# Reading a nanobody's interface with an Hpt domain protein

The starting design is a 124-residue nanobody modelled against an Hpt domain-containing protein from Spirochaetota. All structures and binding effects here, however believable, are computed rather than measured.

Target sequence: MMLQFWTMNNPAYPFIENLDEVLERLGGNKALLMKLLGKFGTAYRESGAELIRLLREGQREEAYRLVHSIKGVSSNLGIGALYRSAIELEQKMKSGAYDPLLPETVAFCAELDVTLKYL

Starting nanobody: QVQLVESGGGLVQPGGSLRLSCAASGFTFSYYVMGWFRQDPGKEREFVAALNWNSGVTAYADSVKGRFTISRDNAKNTLYLQMNNPKPEDTAVYYCARYEVKTSVSGSRVYFYWGQGTQVTVSS

The two are predicted to dock like this:
């Protein structure tokens, strides 16, 4: 159907990589995809600021868990750029780097902001 | 043109102090995250310290915490690094850096505009 093709192509979800594959995992259920994206937006709206706060306060385990959570959801929803940014930051955290203005932290927060603006 | 010019480097004795300055021009200084990095010959540049536009968020490498203080004067477009109680391992070229976040289809990445660097040598 032309409406389905038009509304579900890249312009509506530019941050989702391989949209067809994401939809297949959801049984073609566009309403479910939109619900999950909405839940993502609600769950992580303030997470950039929360991550910076956790790092400033030395709450390393909580900071790691937040990044790890966003990594997992980004993978499931096909949010590829955010997923890759979360991987890079997680690797730095595993090596002991927990600085709020480390380049990987800044890049992750920027990519999260970009993703959230579409939601 | 973005320009970052470091000054204040030189020879310092252990237990002394040194203050590095970075004069910024060609951009609105108060809009940017700024940082100090340092580099030994043959190695990659290493993060030392950074702060955001209003100094509300600061970060320091573990090796310099409690000894170095980063600050900025937005009215003078100048970034500072106060180096107290320097150690021989702090010997390096110190670079002023402006964080530059760029977003593309492949993601968001941080790049840097670099100054020319200023040598700090801590005598043993």
């Amino acid at each position: 159907m032309m409406l389905q093709f038009w509304t579900m192509n890249n312009p509506a979800y530019p941050f989702i990589e391989n949209l067809d594959e994401v939809l297949e995992r959801l049984g073609g259920n566009k309403a479910l995809l939109m619900k999950l994206l909405g839940k993502f937006g609600t769950a992580y709206r303030e997470s950039g600021a929360e991550l910076i706060r956790l790092l400033r306060e030395g709450q390393r385990e909580e900071a790691y868990r937040l990044v790890h959570s966003i990594k997992g959801v980004s993978s499931n929803l096909g949010i590829g750029a955010l997923y890759r940014s979360a991987i890079e930051l997680e690797q730095k955290m595993k090596s002991g780097a927990y600085d709020p203005l480390l380049p990987e932290t800044v890049a992750f927060c920027a990519e999260l902001d970009v993703t959230l603006k579409y939601l | 043109q973005v320009q970052l010019v470091e000054s204040g480097g030189g020879l310092v004795q252990p237990g002394g102090s040194l203050r590095l300055s970075c004069a910024a021009s060609g951009f609105t200084f108060s809009y940017y995250v700024m940082g100090w990095f340092r580099q030994d010959p043959g190695k990659e540049r290493e993060f030392v310290a950074a702060l955001n536009w209003n100094s509300g968020v600061t970060a320091y490498a573990d090796s310099v915490k409690g000894r170095f203080t980063i600050s900025r004067d937005n009215a003078k477009n100048t970034l500072y690094l106060q180096m107290n109680n320097p150690k021989p391992e702090d010997t390096a070229v110190y670079y002023c850096a402006r964080y530059e976040v760029k977003t593309s289809v492949s993601g968001s990445r941080v790049y840097f505009y670099w100054g020319q660097g200023t040598q700090v040598t801590v005598s043993s």

Numbering is sequential along each chain, and residues are the nanobody's unless marked as the target's. Val33 in CDR1, framework Phe47, and Ala50, Val57 and Ala59 in CDR2 gather around the target loop Asp99–Leu101. In CDR3, Tyr99 hydrogen-bonds to that loop's backbone, while Thr103, Ser108, Val110 and Phe112 lie along the following target helix.

Each mutant is compared with the parent sequence, the best design so far.

## p.Asn52Met and p.Phe112Met

True or false: this pair strengthens binding.

Prediction: False; binding weakens, and the parent sequence stays. Asn52 grazes target Leu101 and Phe112 rests on target Pro103. The mutant cannot be placed reliably, so neither methionine can be blamed individually.

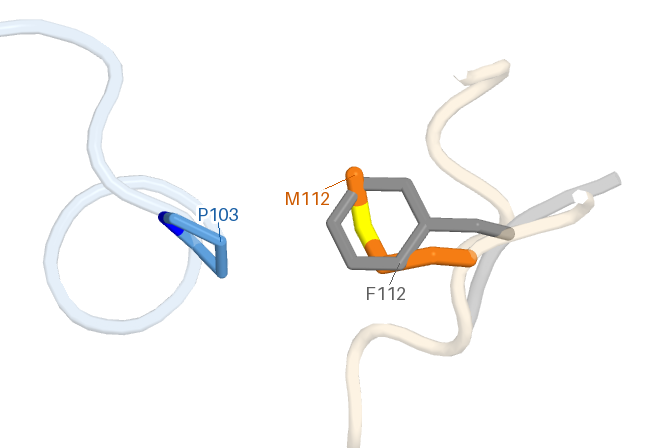
p.Phe112Met beside target Pro103, with the old side chain gray, the new one orange and target residues blue. Dashes in these pictures mark polar contacts in a single prediction; some don't hold up in repeat predictions, and the text doesn't count them.

## p.Tyr32Ser

Is p.Tyr32Ser an improvement or a regression?

Prediction: A large regression. Tyr32 has no steady target contact, yet serine leaves the binding arrangement uncertain. The aromatic ring may support neighbouring loops in this parent sequence.

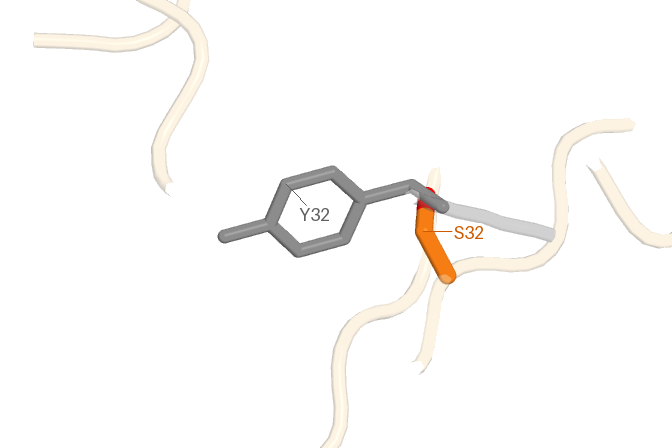
p.Tyr32Ser overlaid on the parent's pose, with no target residue near enough to draw.

## p.Tyr99Leu

Does p.Tyr99Leu favour binding or disfavour it?

Prediction: It strongly disfavours it. Tyr99 lies against target Leu101 and Val106 and hydrogen-bonds to the former's backbone. Leucine lacks both ring and hydroxyl, which probably explains why no dependable complex emerges.

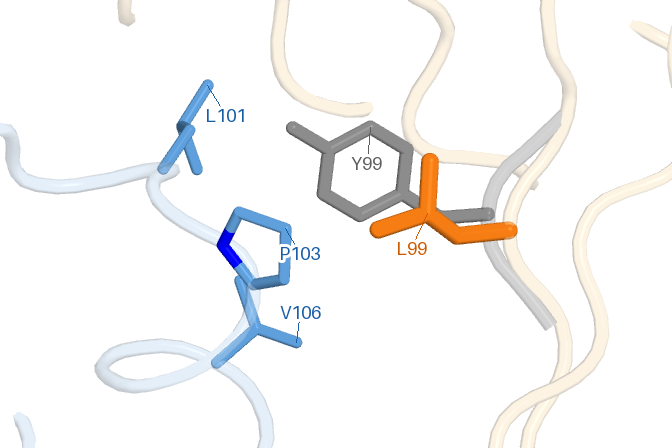
p.Tyr99Leu overlaid on the parent's pose, near target Leu101, Pro103 and Val106.

## p.Leu51Ile and p.Tyr99Val

Would you keep this double mutant or drop it?

Prediction: Drop it; binding suffers badly. Its placement is unresolved. Leu51 only brushes target Leu101, so losing the tyrosine's reach and hydrogen bond is the likelier cause, though the mutations are not separated.

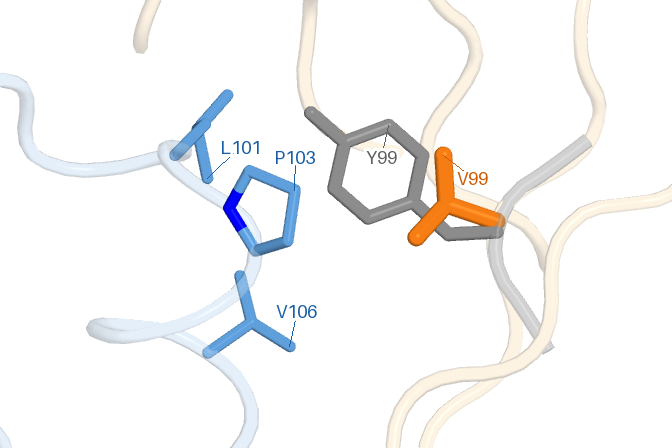
p.Tyr99Val overlaid on the parent's pose, near target Leu101, Pro103 and Val106.

## p.Gly56Gln, p.Val101Met and p.Ser106Thr

Does this trio sacrifice binding strength?

Prediction: Yes, a great deal. The backbones of Gly56 and Ser106 hydrogen-bond to target Arg56 and Arg84 respectively, while Val101 skims target Val106 and Ala110. Every replacement adds bulk and might crowd the interface, but there is no trustworthy pose to check.

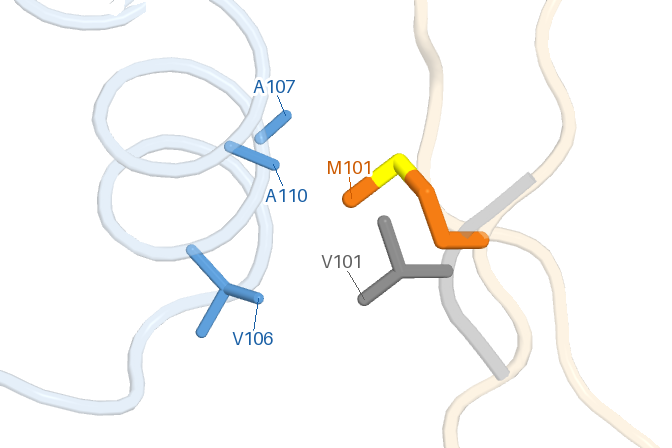
p.Val101Met beside target Val106, Ala107 and Ala110.

## p.Leu51Met

Does p.Leu51Met make the nanobody bind better?

Prediction: No, binding stays about the same, and Leu51 remains. Both side chains are hydrophobic, similar in size and only marginally in contact with target Leu101, so they seem interchangeable here.

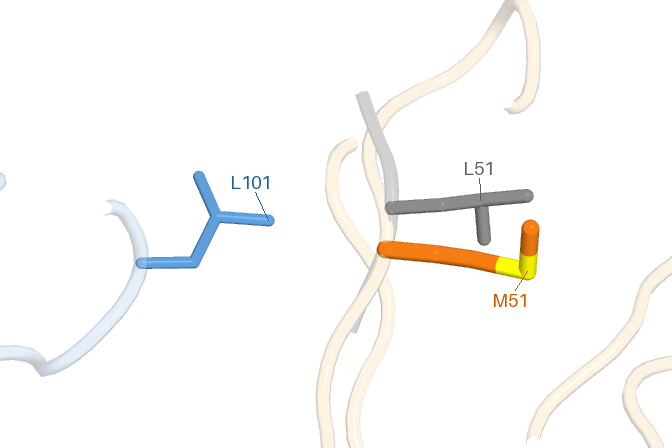
p.Leu51Met beside target Leu101.

## p.Trp53Glu

True or false: p.Trp53Glu strengthens binding.

Prediction: True, binding improves, and this becomes the parent sequence. Neither residue at this CDR2 position steadily contacts the target, so trading a large aromatic for a charged side chain presumably acts indirectly. Ala59 now meets target Asp99 and Lys65 forms a salt bridge with it, while Arg109 loses its bridge to target Glu88.

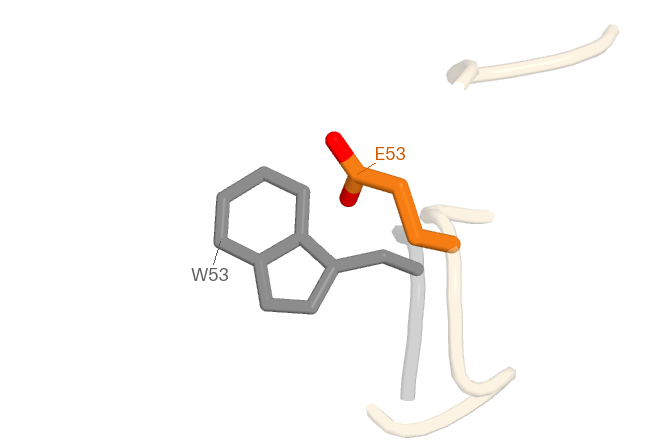
p.Trp53Glu, with no target residue near enough to draw.

## p.Asn52Met

Is p.Asn52Met alone an improvement or a regression?

Prediction: A large regression. Methionine engages target Leu101 more fully than asparagine does, but Gly56 loses its hydrogen bond to target Arg56, and Ala59 leaves target Asp99. The local hydrophobic gain apparently costs too much nearby.

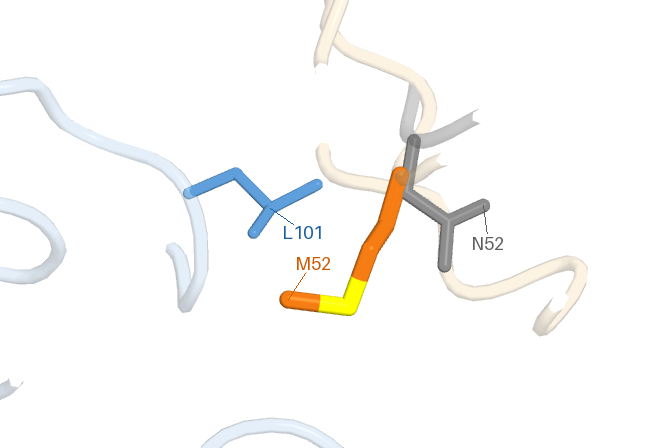
p.Asn52Met beside target Leu101.

## p.Asn52Met and p.Phe112Met, with Glu53 present

Does this pair now favour binding or disfavour it?

Prediction: It favours it, and both mutations join the parent sequence. Met52 reaches hydrophobic target Ile52 and Leu101, while Met112 keeps the contact with target Pro103. Phe47 gains target Leu101, and Tyr99 gains target Pro103. Thr58 replaces Gly56 in bonding to target Arg56, and Val57 withdraws from the target loop.

Only Met112 distinguishes this mutant from the previous one; perhaps its flexibility lets the interface settle around Met52. The same pair does harm alongside Trp53, so context matters.

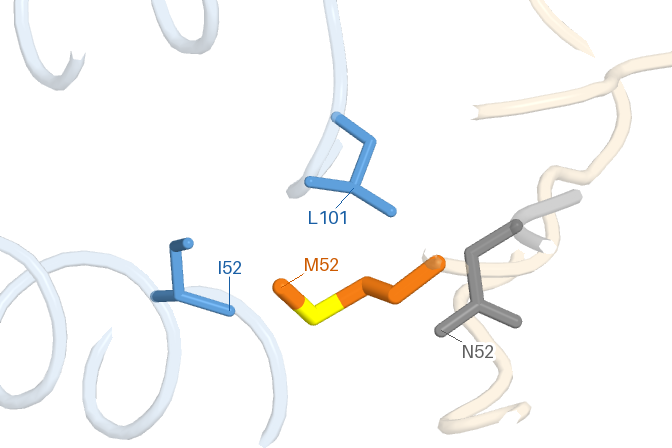
p.Asn52Met beside target Ile52 and Leu101.

## p.Glu53Trp, p.Val57Ile and p.Met112Leu

Would you keep these mutations or drop them?

Prediction: Drop them; binding falls sharply. Val57 leans on target Arg56 and Met112 on target Pro103, but the mutant's contacts are uncertain. Restoring Trp53 undoes an earlier gain, although either branched replacement could also fit poorly.

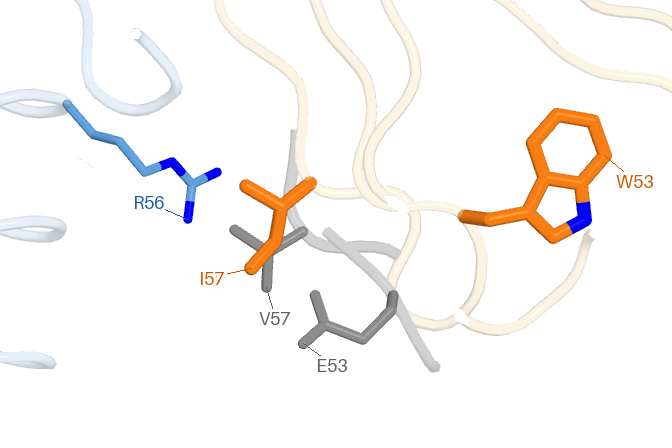
p.Val57Ile and p.Glu53Trp, with target Arg56.

## p.Arg109Met

Does p.Arg109Met sacrifice binding strength?

Prediction: Yes, severely. Arg109 now only grazes target Ala107, yet methionine yields no convincing complex. Contacts do not explain this; the charge may matter to CDR3's shape or its attraction to the target.

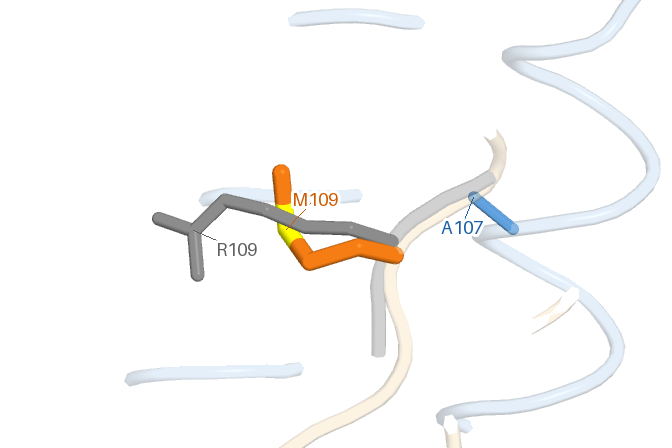
p.Arg109Met overlaid on the parent's pose, near target Ala107.

## p.Leu51Gly

Does p.Leu51Gly make the nanobody bind better?

Prediction: No, it binds far worse. Leu51 has no steady target contact here, and glycine just brushes target Leu101. Val57 regains that residue, but Phe47 loses it, Met52 leaves target Ile52, and Asp62 approaches the like-charged target Asp99. Removing the side chain seems to shift the surrounding surface.

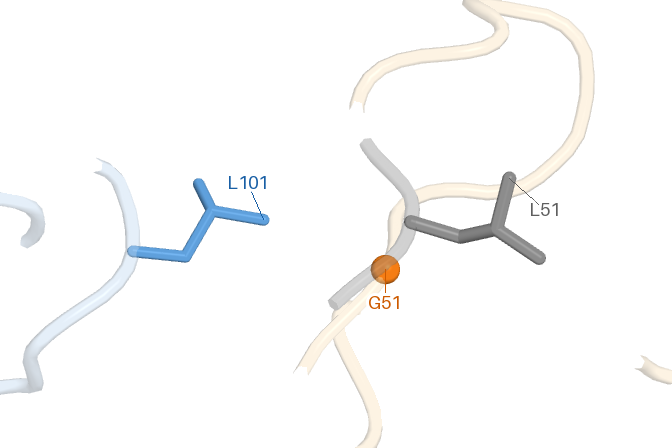
p.Leu51Gly beside target Leu101.

## p.Val57Leu, p.Ser108Lys and p.Val110Phe

True or false: this trio strengthens binding.

Prediction: False; binding gets much weaker. Val57 contacts target Arg56, Ser108 hydrogen-bonds to target Glu111, and Val110 nestles among target Pro103, Val106 and Ala107. Lysine could complement the glutamate, but it and phenylalanine may be too large so close to the helix. Without a reliable pose, that remains inference.

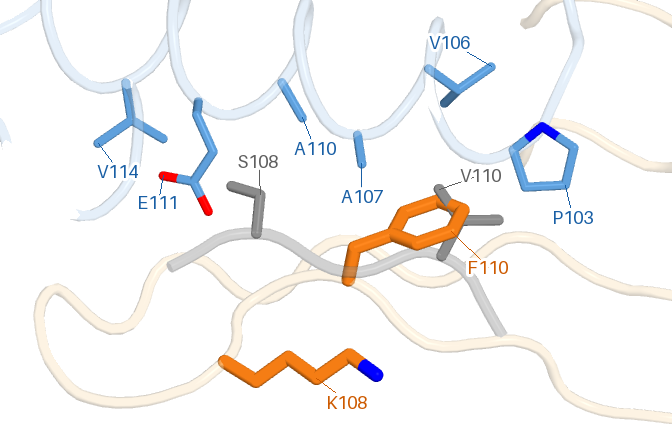
p.Val110Phe and p.Ser108Lys, with target residues including Pro103, Ala107 and Glu111.

## p.Met52Leu, p.Val57Ile and p.Met112Asn

Is this combination an improvement or a regression?

Prediction: A large regression, with no clear docking arrangement. Leucine may not span target Ile52 and Leu101 as methionine does, isoleucine adds bulk beside target Arg56, and polar asparagine seems ill-suited to target Pro103. Their separate effects are unknown.

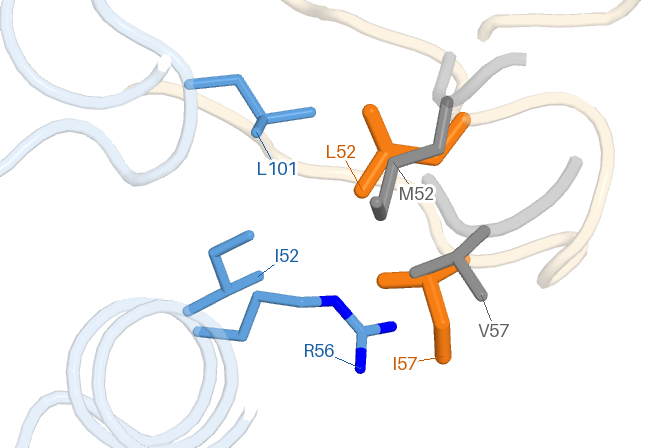
p.Met52Leu and p.Val57Ile overlaid on the parent's pose, near target Ile52, Arg56 and Leu101.

## p.Tyr99Leu, p.Ser106Thr and p.Ser108Thr

Do these mutations favour binding or disfavour it?

Prediction: They strongly disfavour it, leaving the complex poorly defined. Removing Tyr99's hydroxyl and ring, already damaging alone, may suffice. The threonines add methyl groups where Ser106 skims target Ala81 and Arg84 and Ser108 meets target Ala110 and Glu111, with unknown effect.

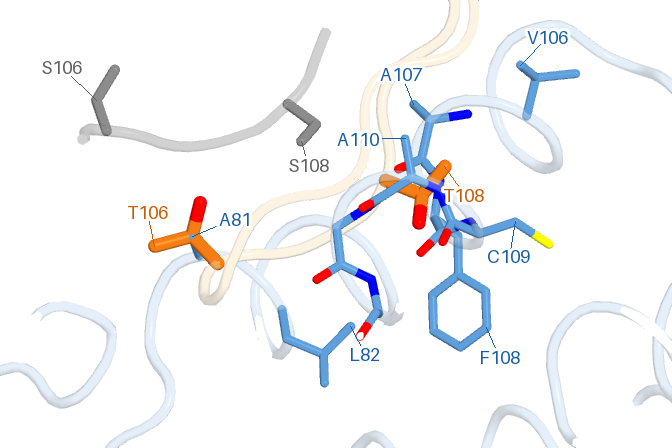
p.Ser108Thr and p.Ser106Thr overlaid on the parent's pose, with target residues including Ala81, Ala110 and Glu111.

## p.Val101Ala

Would you keep p.Val101Ala or drop it?

Prediction: Drop it; binding suffers greatly. Valine lightly touches target Val106 and Ala110, and alanine retains only the latter. So small a contact change hardly explains the loss; valine may help brace CDR3.

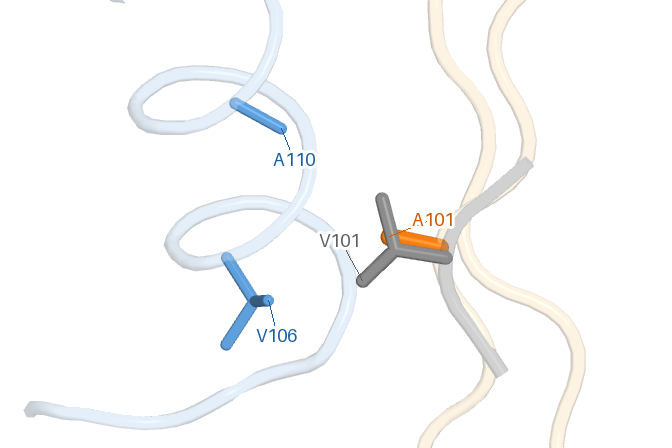
p.Val101Ala beside target Val106 and Ala110.

## p.Tyr32Ser, p.Leu51Gly and p.Glu100Asp

Does this trio sacrifice binding strength?

Prediction: No, strength improves, and all three enter the parent sequence. Positions 32 and 100 lack steady target contacts before and after, and Gly51 gains only a faint one with target Leu101. Elsewhere, Val105 settles against target Pro14, Phe15 and Tyr118, while Phe37 leaves target Pro103 and Met52 leaves target Ile52.

The loops may rearrange to reach this hydrophobic patch. Both p.Tyr32Ser and p.Leu51Gly hurt as single mutations, and p.Glu100Asp is untested alone, so credit belongs to the combination.

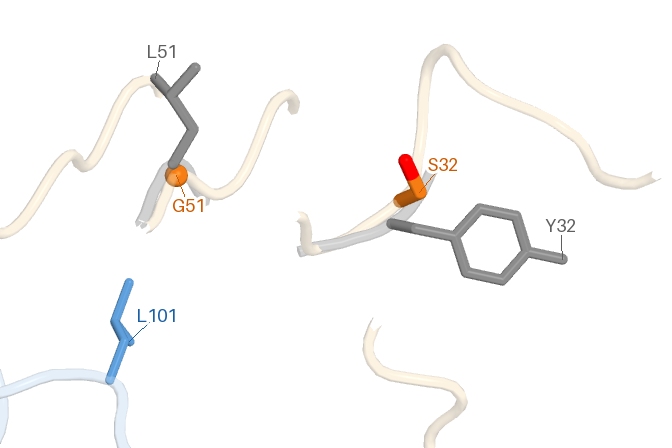
p.Leu51Gly and p.Tyr32Ser, with target Leu101.

## p.Ser104Thr

Does p.Ser104Thr make the nanobody bind better?

Prediction: No, it binds far worse. Serine's faint contacts with target Glu111 and Val114 disappear. Tyr31 and Val33 gain target Val106, and Tyr99 gains target Leu102, but Phe47, Lys65 and Ser108 lose contacts with target Leu101, Arg56 and Ala110 respectively. Threonine's branch may distort CDR3 and tilt the nanobody.

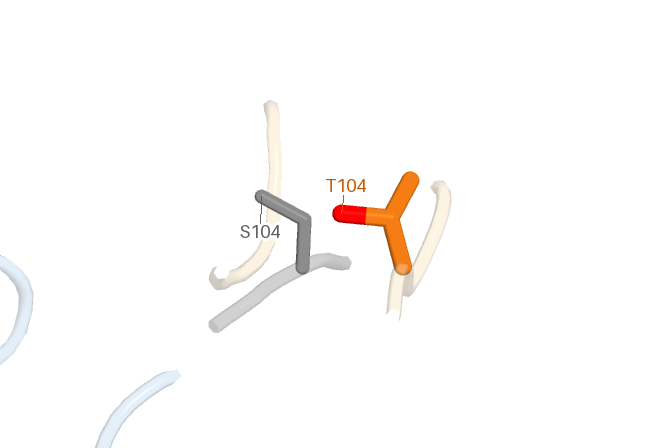
p.Ser104Thr, with no target residue near enough to draw.

## What this target wants from a binder

The best design, predicted to bind far better than the start, carries p.Tyr32Ser, p.Leu51Gly, p.Asn52Met, p.Trp53Glu, p.Glu100Asp and p.Phe112Met.

Final nanobody: QVQLVESGGGLVQPGGSLRLSCAASGFTFSYSVMGWFRQDPGKEREFVAAGMENSGVTAYADSVKGRFTISRDNAKNTLYLQMNNPKPEDTAVYYCARYDVKTSVSGSRVYMYWGQGTQVTVSS

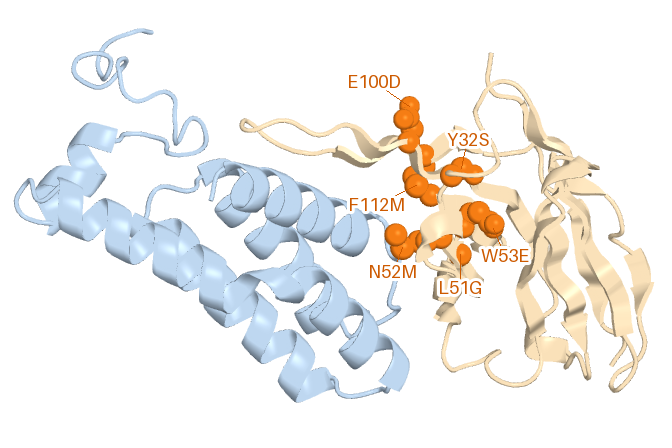
The final complex, with the target pale blue, the nanobody pale orange and side chains that differ from the start as orange spheres.

The predictions favour a hydrophobic cradle for target Leu101, built from Phe47, Ala50, Met52 and Ala59, with Tyr99 supplying a ring and a hydrogen bond. Along the target helix, they favour flexible Met112 at target Pro103, compact Val110 beside it, and small, polar Ser108 at target Glu111. Nonpolar Val105 covers the patch around target Phe15. Thr58's backbone bonds to target Arg56, and acidic Asp62 pairs with target Arg60.

They argue against aliphatic replacements for Tyr99, added bulk in CDR3, shrinking Val101 and swapping Arg109 for methionine. They also favour keeping Glu53 with both methionines, and Ser32 and Gly51 with Asp100, since several of these mutations help only in company.